Biochemist: The target is an OB domain-containing protein from unclassified Acidobacteriota, possibly just one domain of it. The binder is a nanobody, and both chains are numbered sequentially.

Target: MELLETKQSATQTTIDIVGQVKNISTREVSGVTVYCDFQDAAGKSVRVVEGQLDTDPLAPNKISTFKISTRSSPEVKRFNVTFAQIFGGRLVTKDSRKP

Starting nanobody: EVQLVESGGGLVQPGGSLRLSCAASGRTFSIDALAWFRQAPGQEREFVAGIDLRFGKFLYADSVRGRFTNSRDNSKNTLYLQMNSLRAEDTAVYYCAAETLRYDRAGGLRNYADYWGQGTLVTVSS

A model of the two together, with the target as the first chain:
Amino acid sequence: MELLETKQSATQTTIDIVGQVKNISTREVSGVTVYCDFQDAAGKSVRVVEGQLDTDPLAPNKISTFKISTRSSPEVKRFNVTFAQIFGGRLVTKDSRKP
Amino acid sequence: EVQLVESGGGLVQPGGSLRLSCAASGRTFSIDALAWFRQAPGQEREFVAGIDLRFGKFLYADSVRGRFTNSRDNSKNTLYLQMNSLRAEDTAVYYCAAETLRYDRAGGLRNYADYWGQGTLVTVSS
């Protein structure tokens, strides 16, 4: 999986992460879970939120969007995104996001 | 602890149908996914069909899409596999499997436990 982009937005009540991921393997992937680990300034996990890809199954070289939402928390300063497949464990992720 | 009990295997002619059942019991609230796998002699175990219980999403391997249908009975914690238009290449031992995932805050996502049934033999032969 190649993580192409994430955008964070926040209100007083919610934090949203919207992103794009590409299947860079030669095989279709299905049953993909998005894990967003929301972290404090030190990188310690505050909360992990699960979501799905908007396109599942995802064909080789195709891109899917995803959205993760959680309640706003003042301690949350960072986030990390990972992907897993049902009965397949953690998917290798290439981070191609630009600063 | 989770126990998985398969039933419904047997001998069937090509083009026939079978319905497999997988009953889950024990600490079933911890299960994130249920699935059917199969293994033919001399082959690796392969995913057939399943459900992500967190999202209610049914999943199918390409080789069975359109012929096999998953369903479940929420009141019984039972996953069903309806197998139609059976072919000789569908001959295998069919296993029910359950997955529990845990997110390890220090190390990221890790599989916590996988549970497997004993298997039920499906033979498709003329």
């Amino acid at each position: 999986m190649e993580l192409l982009e994430t955008k964070q937005s926040a209100t007083q009540t919610t934090i949203d992460i919207v992103g794009q991921v590409k299947n860079i393997s030669t095989r279709e992937v299905s049953g993909v879970t998005v894990y967003c680990d929301f972290q404090d300034a030190a990188g310690k996990s505050v909360r992990v939120v699960e979501g799905q890809l908007d396109t599942d199954p995802l064909a080789p070289n195709k891109i899917s969007t995803f959205k993760i939402s959680t309640r706003s928390s003042p301690e949350v300063k960072r986030f990390n995104v990972t992907f897993a497949q049902i009965f397949g464990g953690r998917l290798v992720t290439k981070d191609s996001r630009k600063p | 602890e989770v126990q998985l009990v398969e039933s419904g295997g047997g001998l069937v002619q090509p083009g026939g149908s079978l319905r497999l059942s997988c009953a889950a019991s024990g600490r079933t609230f911890s299960i994130d996914a249920l699935a059917w796998f199969r293994q033919a002699p001399g082959q690796e175990r392969e995913f057939v069909a399943g459900i992500d219980l967190r999202f209610g999403k049914f999943l199918y391997a390409d080789s069975v899409r359109g012929r096999f249908t998953n369903s479940r009975d929420n009141s019984k914690n039972t996953l069903y596999l309806q197998m139609n238009s059976l072919r000789a290449e569908d001959t295998a031992v069919y296993y029910c499997a359950a997955e529990t995932l845990r997110y390890d805050r220090a190390g990221g996502l890790r599989n916590y436990a996988d549970y497997w049934g004993q298997g039920t033999l499906v033979t498709v032969s003329s």

What is the site like?

Structural biologist: It is a face of strands carrying the target's T33, Y35, E50 and R90, bordered by loops, one with the hydrophobic pair I86 and F87. Every structure and verdict here is computed, with no experiment behind it.

Biochemist: In what direction, if any, would the nanobody swaps L34N/D52S move predicted binding?

Structural biologist: Sharply downward. L34 in CDR1 only grazes the target's F87, and D52 in CDR2 its T33 and I86. The variant has no reliable pose, and such light contacts don't explain the drop.

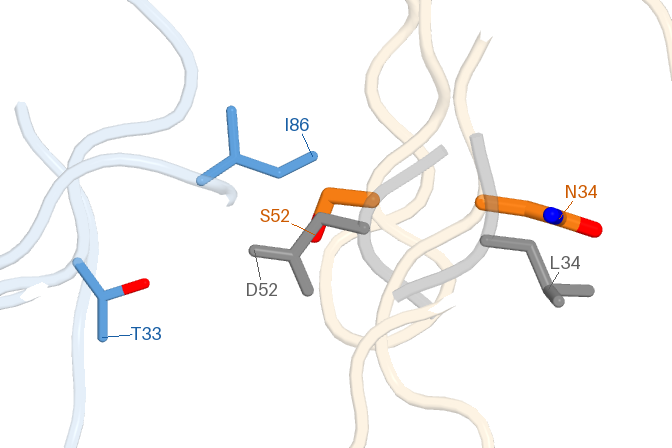
L34N/D52S near target T33 and I86, with old side chains gray, new ones orange and target residues blue. The close-ups each come from a single predicted structure, whose polar contacts are dashed; the description keeps to bonds found in a majority of the models.

Biochemist: Does F55T/L109M render the binder less effective in the prediction?

Structural biologist: Yes, less effective. F55 in CDR2 covers the target's T33, E50, G51 and Q52, while L109 in CDR3 rests on its Y35 and A84. The variant can't be placed confidently. Threonine may cover too little, but either swap could be responsible.

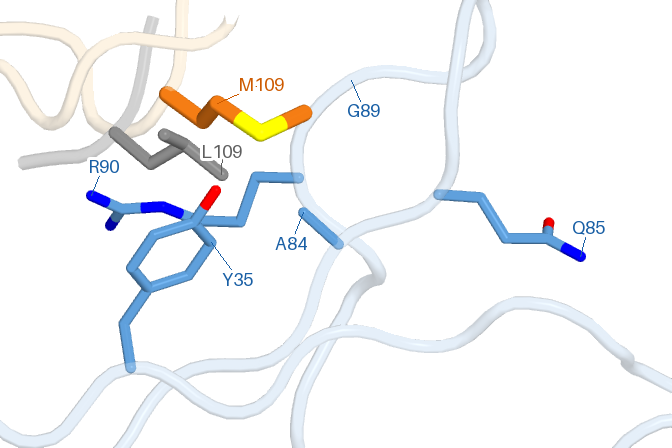
L109M with target Y35, A84 and R90.

Biochemist: Does R54T/F55L/Y103E make this a better predicted binder?

Structural biologist: No, a far worse one, with no dependable pose. In the parent sequence, CDR2's R54 hydrogen-bonds to target T33 and Y35 and forms a salt bridge with E50. Y103 in CDR3 lies against target Y35 and V48. Losing that charge and two aromatic rings together probably costs too much.

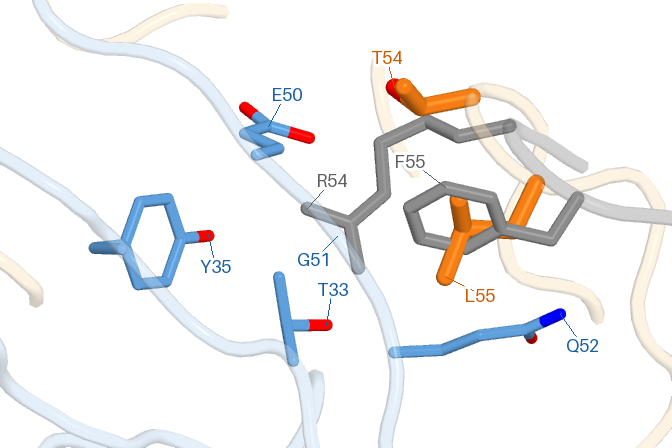
R54T/F55L with target T33, Y35, E50 and Q52.

Biochemist: Describe the change in predicted affinity from F55S/Y103L/G108E.

Structural biologist: It falls steeply, and the pose is uncertain. The same two rings go, and CDR3's G108, just within reach of target R90, gains an acidic side chain. Any attraction to R90 seems insufficient to compensate.

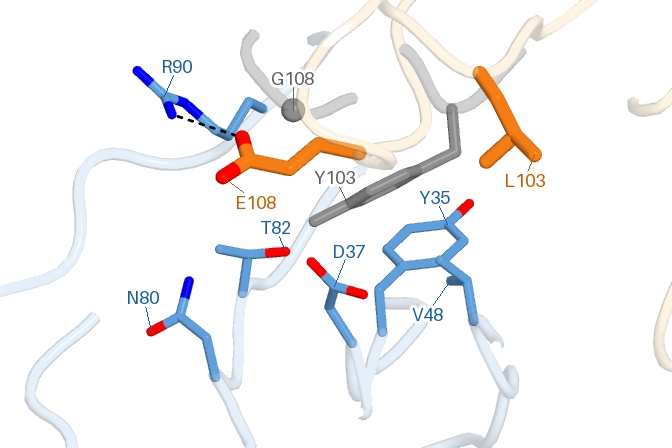
Y103L/G108E with target Y35, V48 and R90.

Biochemist: Which way would A35K/Y103V/G107V move modelled binding?

Structural biologist: Far downward, leaving no trustworthy pose. A35 in CDR1 sits against target F87, where a long, charged lysine may not fit. Y103 also loses its ring, and G107, brushing target R90, loses its flexibility, so the cause is unresolved.

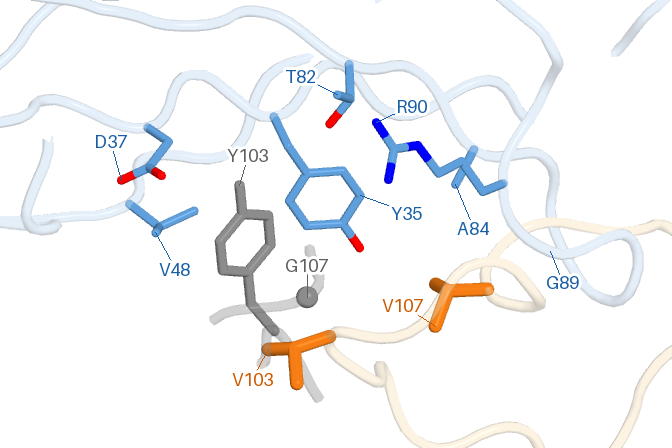
Y103V/G107V laid onto the earlier design's pose, with target Y35, V48 and R90.

Biochemist: Is K57R predicted to make the binder less effective?

Structural biologist: No, about equally effective. In CDR2, arginine keeps lysine's salt bridge to target D56, touches G31 and Q52, and hydrogen-bonds to Q52 and the V32 backbone. The binder's R54 loses its packing against T33, perhaps offsetting that. The parent sequence stays unchanged.

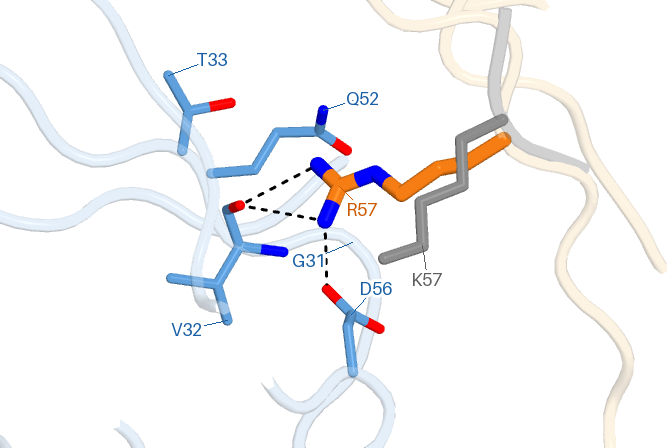
K57R with target V32, Q52 and D56.

Biochemist: Does I51G/L101G/R105N give a better predicted binder?

Structural biologist: No, a worse one. I51 in CDR2 and L101 in CDR3 skim target I86 and Y35 respectively, and CDR3's R105 leans on S45. No clear pose emerges for the variant. Two new glycines might loosen the loops.

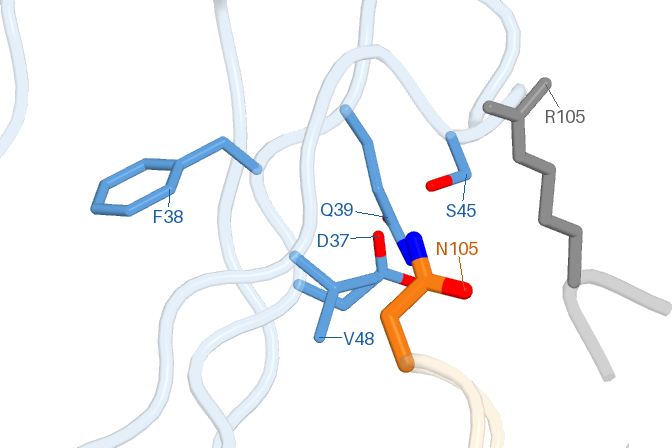
R105N laid onto the earlier design's pose, near target S45 and V48.

Biochemist: What happens to predicted affinity with Y112F/D114Y?

Structural biologist: It rises. Neither CDR3 position has a steady target contact beforehand. Now F112 meets target Y35 and A84, and Y114 meets F87. The pose shifts: the binder's D52 settles against I86, D32 nears the like-charged E50, and Y103 and R105 lose their packing. The new aromatic contacts plausibly outweigh those costs, and both swaps enter the parent sequence.

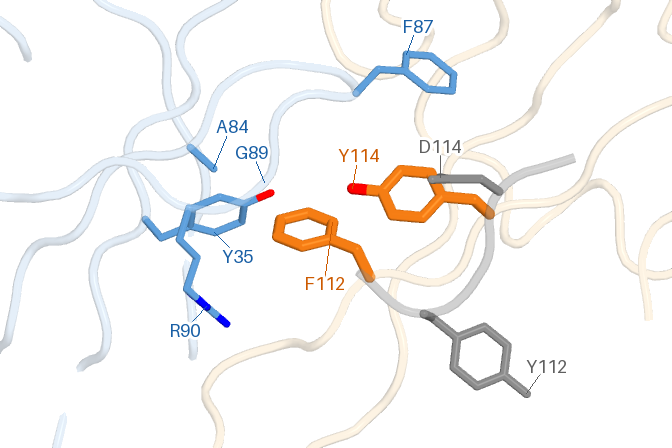
Y112F/D114Y with target Y35, A84 and F87.

Biochemist: In what direction would A35W/G107I move predicted binding?

Structural biologist: Steeply downward, with no credible pose. Tryptophan, like lysine earlier, may crowd the space where A35 meets target F87. But both steps also replace G107, which now grazes target S45, so that glycine could matter as much.

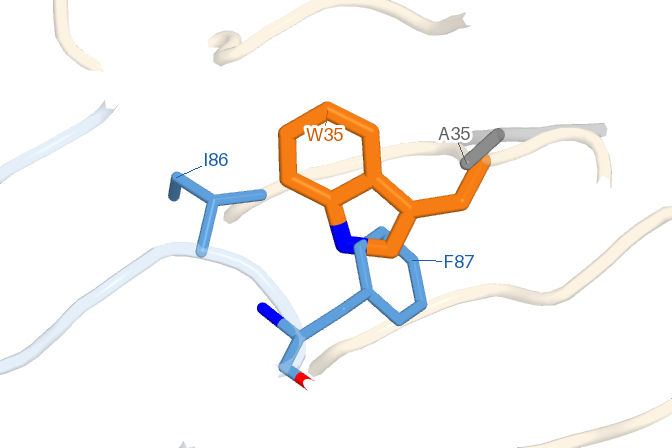
A35W laid onto the earlier design's pose, with target I86 and F87.

Biochemist: Does R54K render the binder less effective in the model?

Structural biologist: No, more effective. Lysine keeps the hydrogen bond and packing with target T33 and lies against E50, but gives up the salt bridge and the bond to Y35. The binder's F55 gains contact with T33, while D52 eases off I86. The slimmer side chain may let CDR2 seat better. K54 joins the parent sequence.

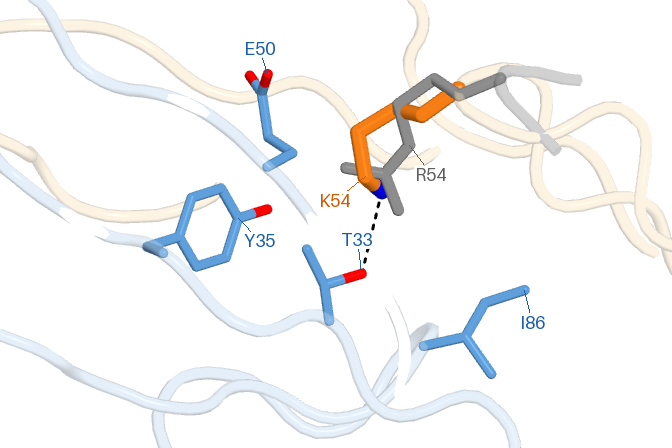
R54K with target T33, Y35 and E50.

Biochemist: Does A33S make it a better predicted binder?

Structural biologist: No, it's much the same. In CDR1, serine nestles against target I86 and F87 as alanine does, presumably because both are small. The binder's F112 loses touch with Y35. The parent sequence keeps alanine.

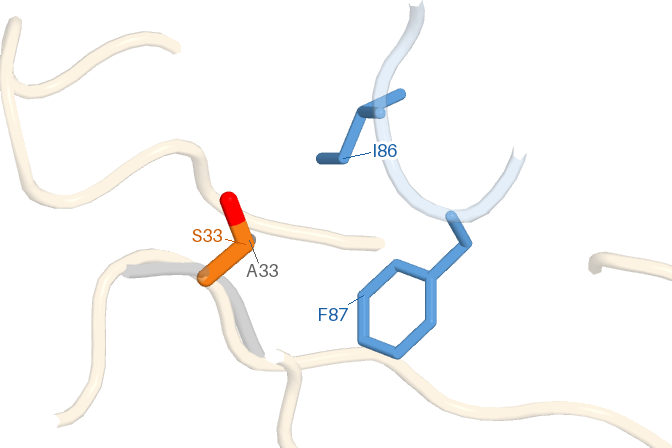
A33S with target I86 and F87.

Biochemist: Describe the change in predicted affinity from L34M.

Structural biologist: It holds roughly steady. Methionine, like leucine, is hydrophobic and only brushes target F87. Leucine stays.

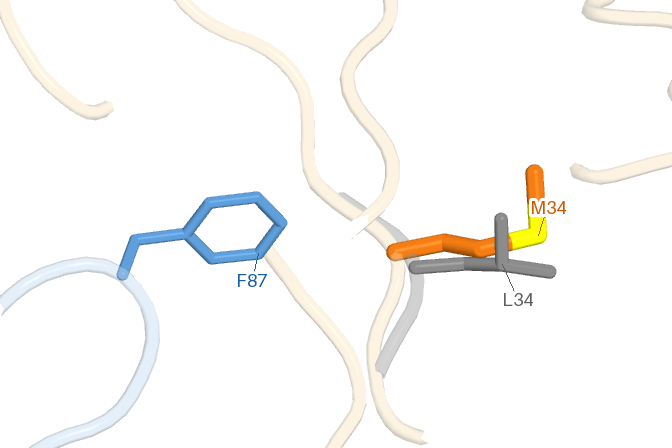
L34M with target F87.

Biochemist: Which way would D52E move computed binding?

Structural biologist: Sharply downward. Aspartate lightly touches target T33 and I86, whereas the longer glutamate brings its negative charge close to E50. The binder's K54 and F55 both lose hold of T33. Repulsion probably unseats that part of CDR2.

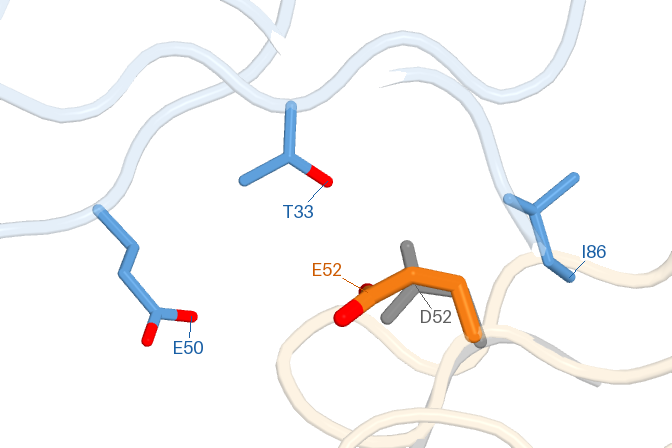
D52E with target T33, E50 and I86.

Biochemist: Is K57T/L101V/R110L predicted to make the binder less effective?

Structural biologist: No, more effective. T57 trades the salt bridge with target D56 for a hydrogen bond to Q52, and V101 skims Y35 as leucine does. In CDR3, R110's backbone bond to target R90 gives way to leucine packing against Y35, T82 and R90. The binder's Y103 regains Y35 and hydrogen-bonds to D37, though F112 leaves Y35. Removing a positive charge beside R90 may help, but no swap can be credited alone. All three enter the parent sequence.

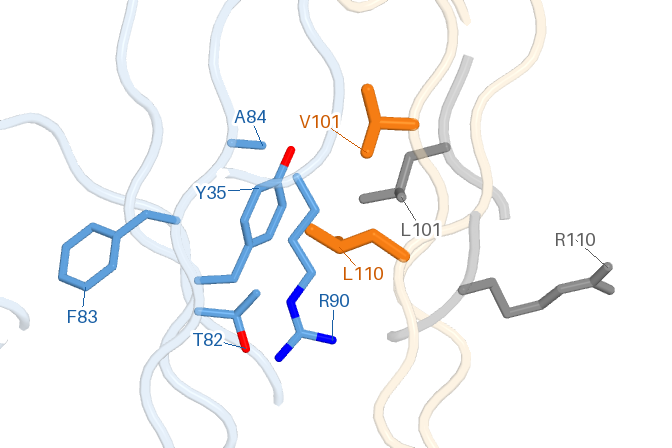
L101V/R110L with target Y35, T82 and R90.

Biochemist: Does G108S/Y114R give a better predicted binder?

Structural biologist: No, a worse one, so the parent sequence stands. S108 makes faint new contact with target D37 and R90, and R114 still lies against F87. However, the binder's R105 loses the hydrogen bonds and packing it has by now with S45. That loss, or the missing ring beside F87, could explain the decline.

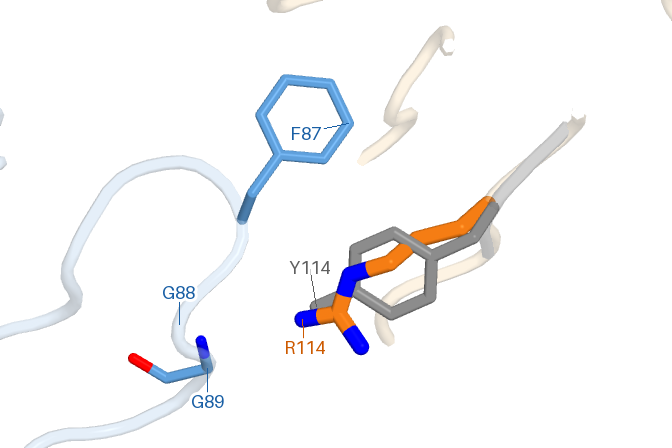
G108S/Y114R, showing position 114 with target F87, G88 and G89.

Biochemist: How does predicted affinity change with K54I/A97K?

Structural biologist: It falls steeply, and no pose is convincing. Isoleucine can't make K54's side-chain hydrogen bond to target T33. Lysine at 97, at the base of CDR3, puts bulk and charge where alanine meets F87. Either could be costly.

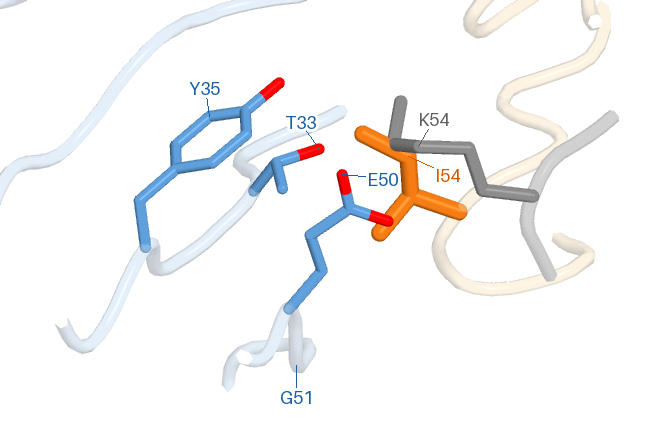
K54I laid onto the earlier design's pose, with target T33, Y35 and E50.

Biochemist: Which design comes out best overall?

Structural biologist: The one carrying R54K/K57T/L101V/R110L/Y112F/D114Y. It is predicted to bind far better than the start, with a moderately confident interface.

Its sequence: EVQLVESGGGLVQPGGSLRLSCAASGRTFSIDALAWFRQAPGQEREFVAGIDLKFGTFLYADSVRGRFTNSRDNSKNTLYLQMNSLRAEDTAVYYCAAETVRYDRAGGLLNFAYYWGQGTLVTVSS

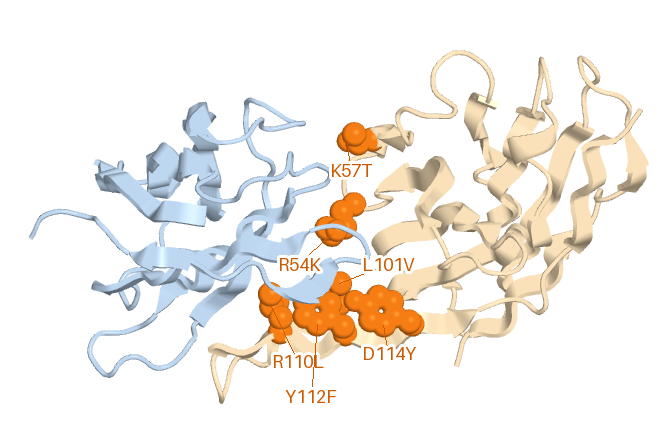
The final complex, with the target pale blue, the binder pale orange and side chains that differ from the start as orange spheres.

Biochemist: What does this target want from a binder?

Structural biologist: The predictions favor enclosing the target's F87 with small side chains at 33, 35 and 97, aromatic F37 and Y114, and E99 bonding to its backbone. In CDR2 they favor lysine over arginine at 54 for target T33, with F55 covering the neighboring surface, T57 bonding to Q52 and L59 against I86. In CDR3, hydrophobic L110 and F112 cover the strands around target A84 and R90, Y103 reaches Y35 and D37, and R105 bonds to S45 and V46.

The clearest thing to avoid is glutamate at 52, near the target's E50. The predictions also disfavor bulk at 35 or 97, losing the rings at 55 or 103, and replacing G107 or G108, though those warnings all rest on combined swaps.